Client: A tryptophan on a loop marks this site on my target, a DUF192 domain-containing protein from unclassified Chlamydiota.

Target sequence: MYRSIFFLAFSFAFATQIQVGNEILTVEIAKTHETRAEGLMGREYLADGHGMLFIYEKEQRLVFWMKNTLIPLSIAFFDANKTCINVLDMELPIGKTLIRYRSTAPALYALEVPLGWFEKHGIDRGTKFTFLDQTNPIE

Starting 91-residue minibinder: NEAEFDEEERRQFDVFKRAAKKYAKERGLDLTEQDIFTIASVMVRPGFSEDNVDEAAEIAIEVLAEAKAKGLTHKELLARLSKALEEFRKQ

Structure prediction before any mutation:
Amino acid sequence: MYRSIFFLAFSFAFATQIQVGNEILTVEIAKTHETRAEGLMGREYLADGHGMLFIYEKEQRLVFWMKNTLIPLSIAFFDANKTCINVLDMELPIGKTLIRYRSTAPALYALEVPLGWFEKHGIDRGTKFTFLDQTNPIE
Amino acid sequence: NEAEFDEEERRQFDVFKRAAKKYAKERGLDLTEQDIFTIASVMVRPGFSEDNVDEAAEIAIEVLAEAKAKGLTHKELLARLSKALEEFRKQ
Repeated sequence: MYRSIFFLAFSFAFATQIQVGNEILTVEIAKTHETRAEGLMGREYLADGHGMLFIYEKEQRLVFWMKNTLIPLSIAFFDANKTCINVLDMELPIGKTLIRYRSTAPALYALEVPLGWFEKHGIDRGTKFTFLDQTNPIE
Repeated sequence: NEAEFDEEERRQFDVFKRAAKKYAKERGLDLTEQDIFTIASVMVRPGFSEDNVDEAAEIAIEVLAEAKAKGLTHKELLARLSKALEEFRKQ
């Protein structure tokens, strides 16, 4: 019987809220090499107002792709001051070609959301994000 | 998700990126850094070599510039790039 404590295991990624411009977004955190490489692979659904925040230990040029990704995404890169560097739309791969999407400057964060979300909400270079949860948002 | 390169892919990617930037500059084309990355991404595959990289980059840049002028979608751009480079390889 699966009614026991297993509902708690359903929450395998630590989720938190961030504010990006004037919008609140609920994000899963990817802060290890393994979770950043996996990202949103295999996900068949990502709700509006949800995303994944990738966190790095030091600023570096970031390169992303849509390998094994089933939903179209947009990505925004942020510097260490949490200021948006650039935004890119990432369509589903066609055939075996994997387009590389790069931050235009060293970034400390990347944020993946459903395709078109940043444009819909006027989020572009210069937009800032902040963590809304004060407790261990990066642990 | 975060992208990975093996060492040979990275070397090829850098060669193609450099060639694309060179031709875009020579033509005075206003292409973004991501445009150059997109072209290099399509060119990185088994079978391309440094022997014809400059000509391949010229072809790719011309396709991209035309696609931007016509307002083509990303999907349409990729299809045209792939077709043009495949036809080049057959010669």

Consultant: Every structure and binding effect here is computed, not measured.

Client: Does N1Y with E2P make the association less stable?

Consultant: Yes, far less stable in the prediction. In the binder's opening loop, Asn1 pairs its backbone with target Trp65, and Glu2 salt-bridges target Arg36. The variant has no reliable placement. Proline may disrupt the backbone bonding, though neither mutation is isolated.

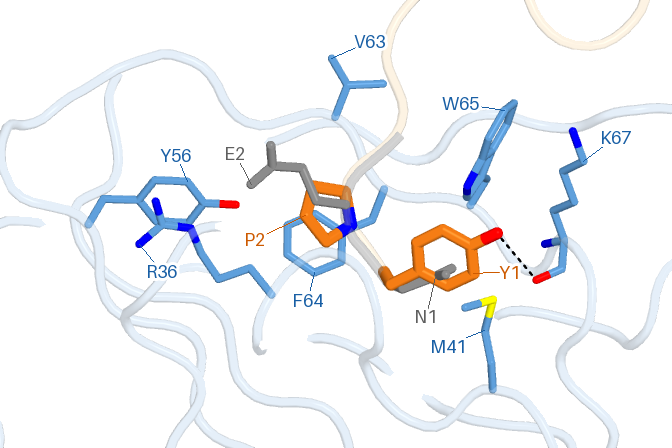
N1Y and E2P, old side chains gray and new orange, with target Arg36 and Trp65 in blue. Each close-up shows one of several predicted models, with close polar atoms joined by dashes; the text goes by what most predictions agree on, which may be fewer bonds.

Client: Were the binder to carry N1L and K75W, how would it fare?

Consultant: Likely far worse. Binder Asn1 hydrogen-bonds to the target's Ala37 backbone, which a leucine side chain cannot do, while Lys75 only grazes target Ile94. The new contacts are uncertain.

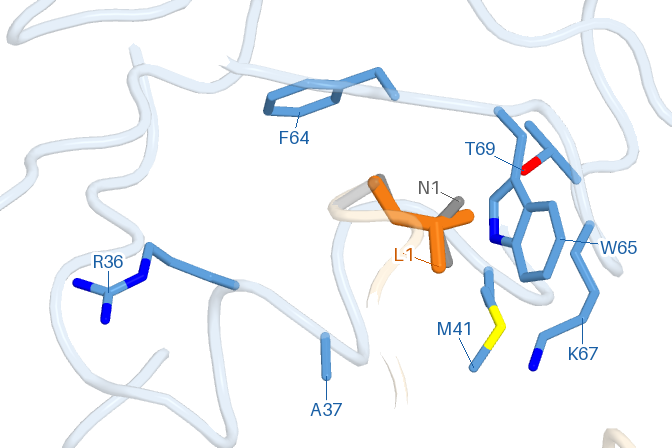
N1L near target Ala37, Met41 and Trp65.

Client: Do Q34N and F37N make a better binder?

Consultant: No, a much worse one is predicted, with no dependable pose. On the binder's second helix, Gln34 bonds to the backbone of target Arg100 and Arg102, and Phe37 rests against both. Asparagines may fall short.

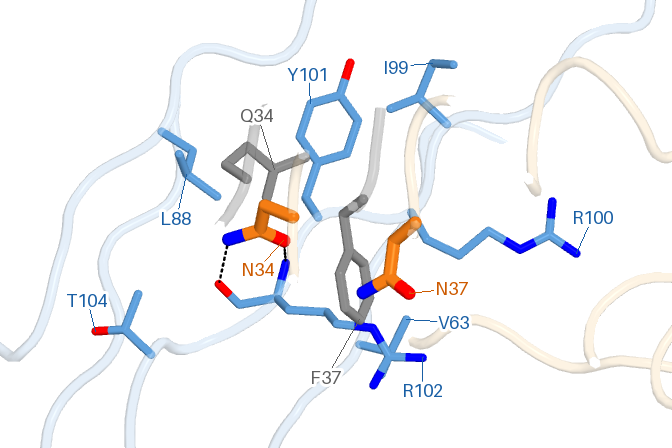
Q34N and F37N near target Leu88, Arg100 and Arg102.

Client: Which binds more tightly, the Q34L, K75E variant or the running best?

Consultant: The running best, by a wide predicted margin. Leucine lacks the hydrogen-bonding amide of binder Gln34, but this variant's placement is too uncertain to assign blame.

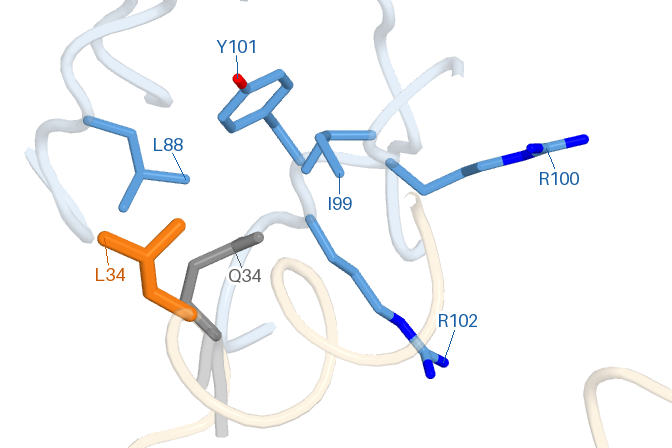
Q34L laid onto the earlier pose, near target Leu88 and Tyr101.

Client: Briefly: N1L with T38Y, and binding?

Consultant: Severely impaired, as modelled. Binder Thr38 lies against target Ile99, where tyrosine might crowd, and binder Asn1 again loses its amide. No trustworthy pose settles the cause.

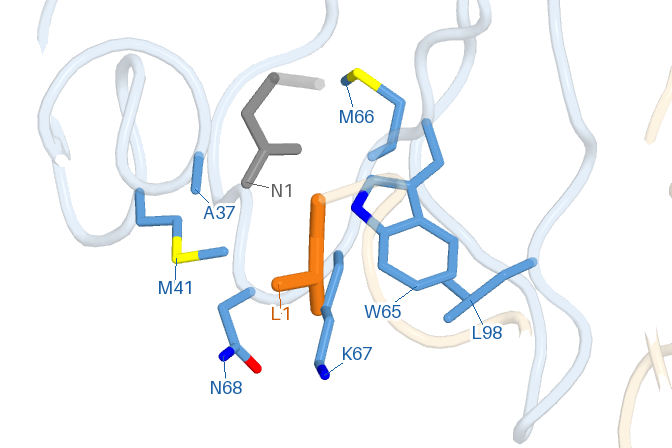
N1L laid onto the earlier pose, near target Met41 and Trp65.

Client: Does F37V with S82L destabilize the association?

Consultant: No, predicted stability rises, and both carry forward. The binder shifts: where Phe37 meets target Val63, Arg100 and Arg102, Val37 meets Leu88 and Thr104. On the binder's fourth helix, Leu82 reaches target Ile94 and Thr97, whereas serine has no lasting contact. Either nonpolar fit could contribute.

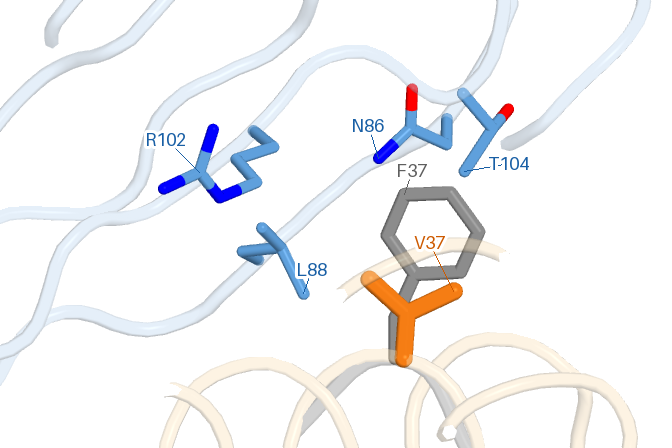
F37V near target Leu88 and Thr104, with the old binder laid onto the new pose.

Client: How would it fare with N1G and R10D?

Consultant: Likely better, making this the running best. Binder Gly1 keeps the backbone bonds to target Trp65 and Glu112. On the binder's first helix, Arg10 holds a like charge beside target Arg61; Asp10 instead salt-bridges Arg61 and Arg102, plausibly turning repulsion into attraction.

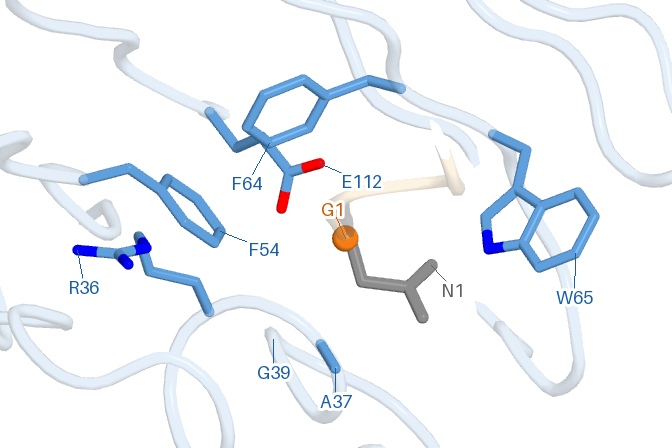
N1G near target Trp65 and Glu112.

Client: Do E33D and L78G improve the binder?

Consultant: No, it is predicted to be far worse. Binder Asp33 keeps the salt bridge to target Arg125, but Gly78 loses leucine's packing against target Glu91 and Ile99. Glycine may also loosen the fourth helix.

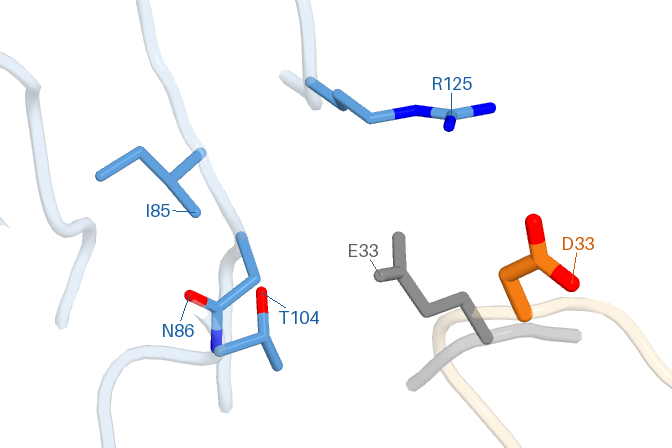
E33D near target Asn86 and Arg125.

Client: Compare E2R plus Q34N with the running best: which binds more tightly?

Consultant: The running best is expected to. Binder Arg2 retains the backbone bond with target Arg36 but forfeits the salt bridge. Binder Asn34 trades packing against target Leu88 for hydrogen bonds to Val87 and Asp124, apparently without compensating.

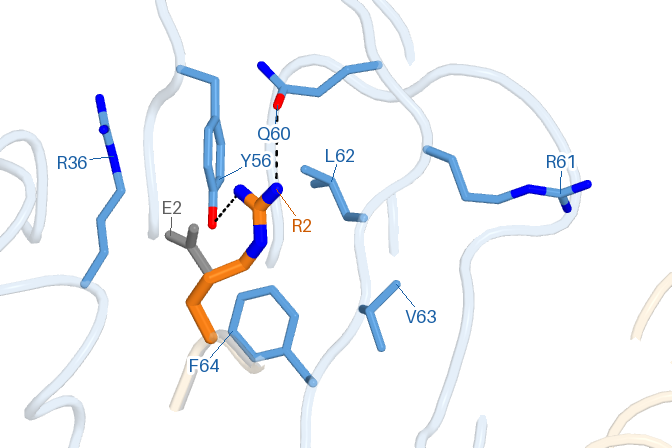
E2R near target Arg36, Tyr56 and Gln60.

Client: In short, D10E with F13Y?

Consultant: Predicted binding falls sharply. Binder Glu10 still bridges target Arg61 and Arg102, and Tyr13 still touches both. Binder Glu9 loses its bridge to target Arg102, but the contacts hardly explain so large a drop.

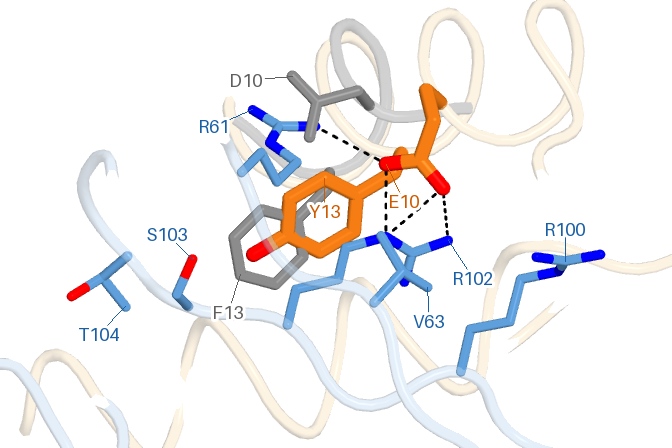
D10E and F13Y near target Arg61 and Arg102.

Client: Do L78A and L82F make the complex less stable?

Consultant: Yes, much less, as computed. Binder Ala78 only brushes the target, and both positions lose target Ile99. Leucine's size and shape may suit this loop better.

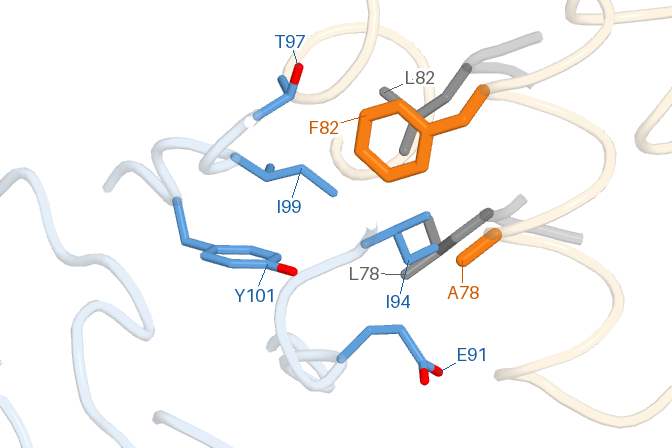
L78A and L82F near target Glu91, Ile94 and Ile99.

Client: Were it to carry D10V and L82F, how would it do?

Consultant: Likely far worse. Binder Val10 still touches target Arg61 but cannot form aspartate's salt bridges, and Phe82 loses target Ile94. Either loss could matter.

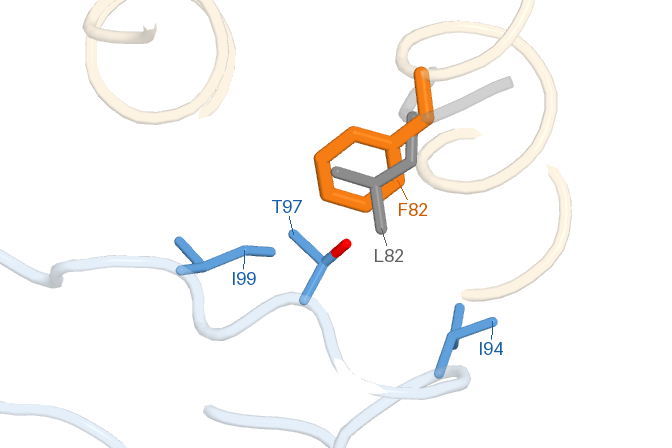
L82F near target Ile94, Thr97 and Ile99.

Client: Do H74Y and L77F make a better binder?

Consultant: Yes, by prediction, and both join the running best. Binder His74 rests against target Glu91; Tyr74 keeps that and adds packing and a backbone hydrogen bond at target Asp89. Its longer reach may help. Binder position 77 has no lasting target contact either way, though an indirect contribution is possible.

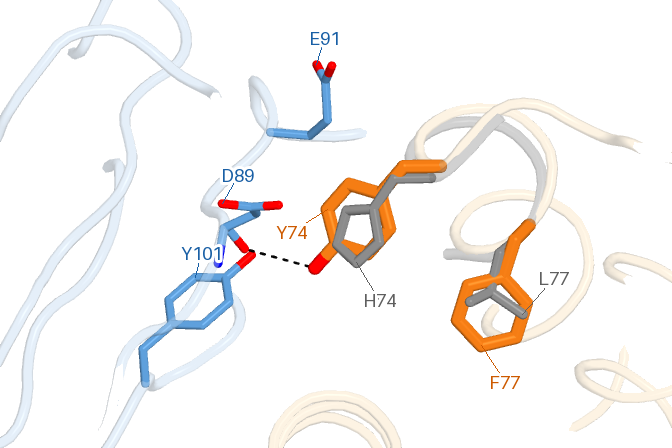
H74Y and L77F with target Asp89 and Glu91.

Client: Which holds tighter, the F13W, E33D variant or the running best?

Consultant: The running best, as modelled. Binder Trp13 lies against target Arg102 as phenylalanine does, while the shorter Asp33 loses the bridge to target Arg125. Aspartate keeps that bridge in the earlier variant, so its reach seems context-dependent.

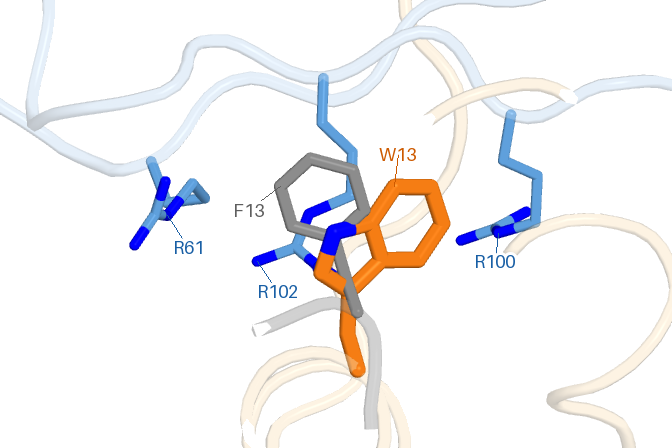
F13W near target Arg61, Arg100 and Arg102.

Client: Briefly: R45L with A79K, and binding?

Consultant: Impaired, in the prediction. Binder Leu45 and Lys79 turn glancing contacts with target Thr97 and Ile94, respectively, into packing. The added contacts don't explain the decline.

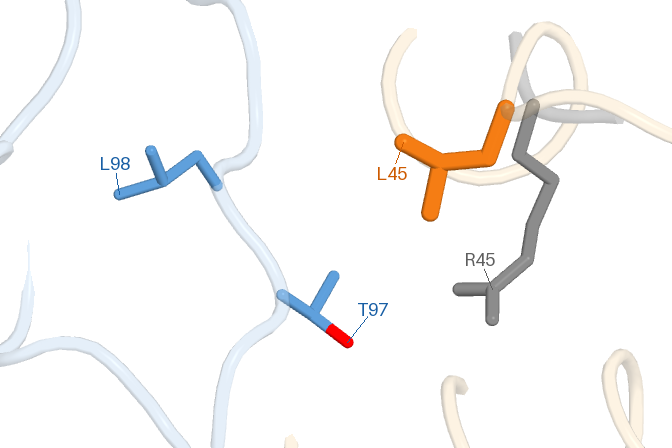
R45L near target Thr97 and Leu98.

Client: Does F13W with T38D weaken the association?

Consultant: Yes, predicted stability drops greatly. Binder Trp13 adds contacts with target Arg61 and Thr104, but binder Glu33 and Gln34 lose contacts. Asp38, like threonine, only skims target Leu88; a charge beside that nonpolar residue may unsettle the second helix.

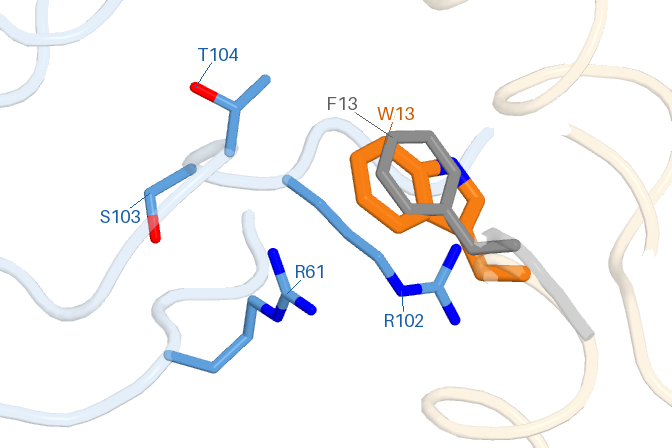
F13W near target Arg61, Arg102 and Thr104.

Client: How would the binder fare with Y23K and V53A?

Consultant: Likely worse. Neither position steadily touches the target, before or after. Losing nonpolar bulk might weaken the binder's own fold.

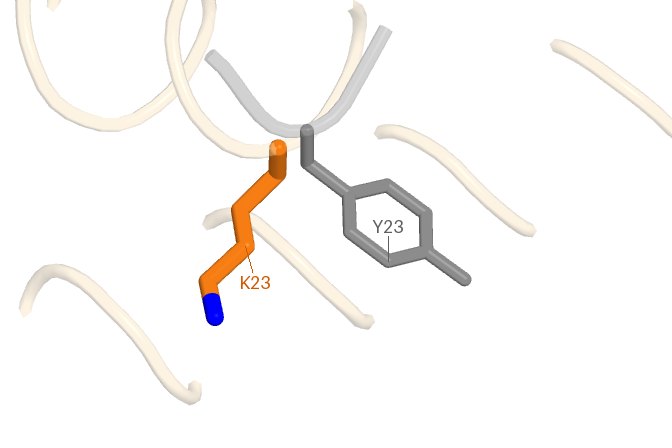
Y23K, with no target residue close enough to draw.

Client: Is it a better binder with F13W and F88L?

Consultant: No, a worse one is expected. Binder Trp13 stays against target Arg102, and binder position 88 remains without steady target contact. Binder Glu33 loses target Arg125, as in every variant with Trp13, suggesting the larger ring disturbs the fit, though it never appears alone.

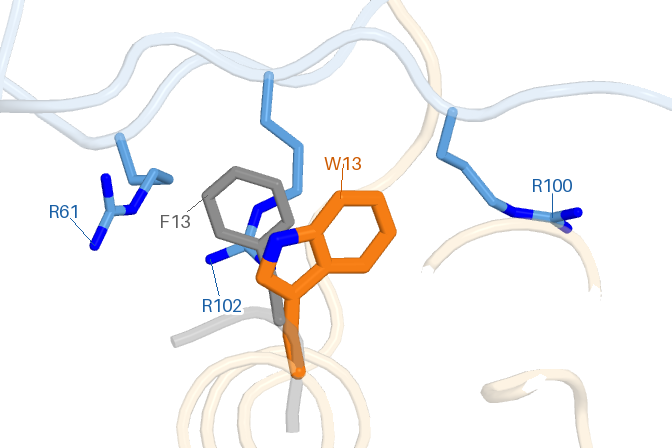
F13W beside target Arg61, Arg100 and Arg102.

Client: Compare D10E plus K17R with the running best: which is tighter?

Consultant: The running best, by far in the prediction. The longer binder Glu10 bridges target Arg102 instead of Arg61, and binder Glu9 loses Arg102, as in the other D10E variant. The neighbouring acids may compete. Binder Arg17 loses lysine's faint contact with target Thr104.

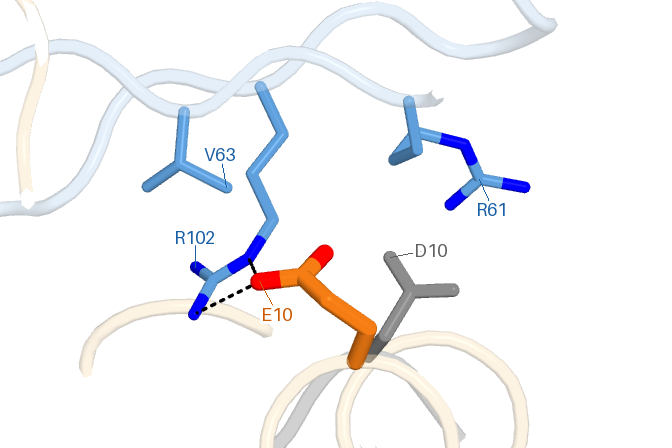
D10E near target Arg61 and Arg102.

Client: Which design is best overall?

Consultant: The one carrying N1G, R10D, F37V, H74Y, L77F and S82L. It is predicted to bind far better than the start, with a confidently modelled interface.

Its sequence: GEAEFDEEEDRQFDVFKRAAKKYAKERGLDLTEQDIVTIASVMVRPGFSEDNVDEAAEIAIEVLAEAKAKGLTYKEFLARLLKALEEFRKQ

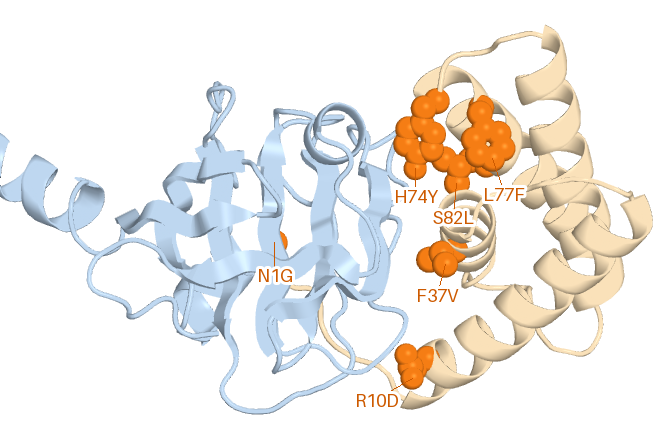
The final complex, target pale blue and binder pale orange, with mutated side chains as orange spheres.

Client: What does this target want from a binder?

Consultant: The predictions favor an opening loop whose backbone pairs with target Trp65 and Val63, with binder Gly1 sufficient and Glu2 facing target Arg36. They favor acids at binder positions 9, 10 and 14 against target Arg61, Arg100 and Arg102, specifically aspartate at 10, and binder Glu33 against target Arg125.

Binder Gln34 and the compact Val37 cover target Leu88. Binder Tyr74 offers a ring and a hydrogen bond at target Asp89, while leucines at 78 and 82 meet the target loop from Glu91 to Thr97.

On the binder, the predictions disfavor bulky residues at 1, losing the acid at 2 or 10, larger rings at 13, replacing Gln34, shrinking Leu78 and phenylalanine at 82. Because the mutations come in pairs, each single-position preference remains an inference.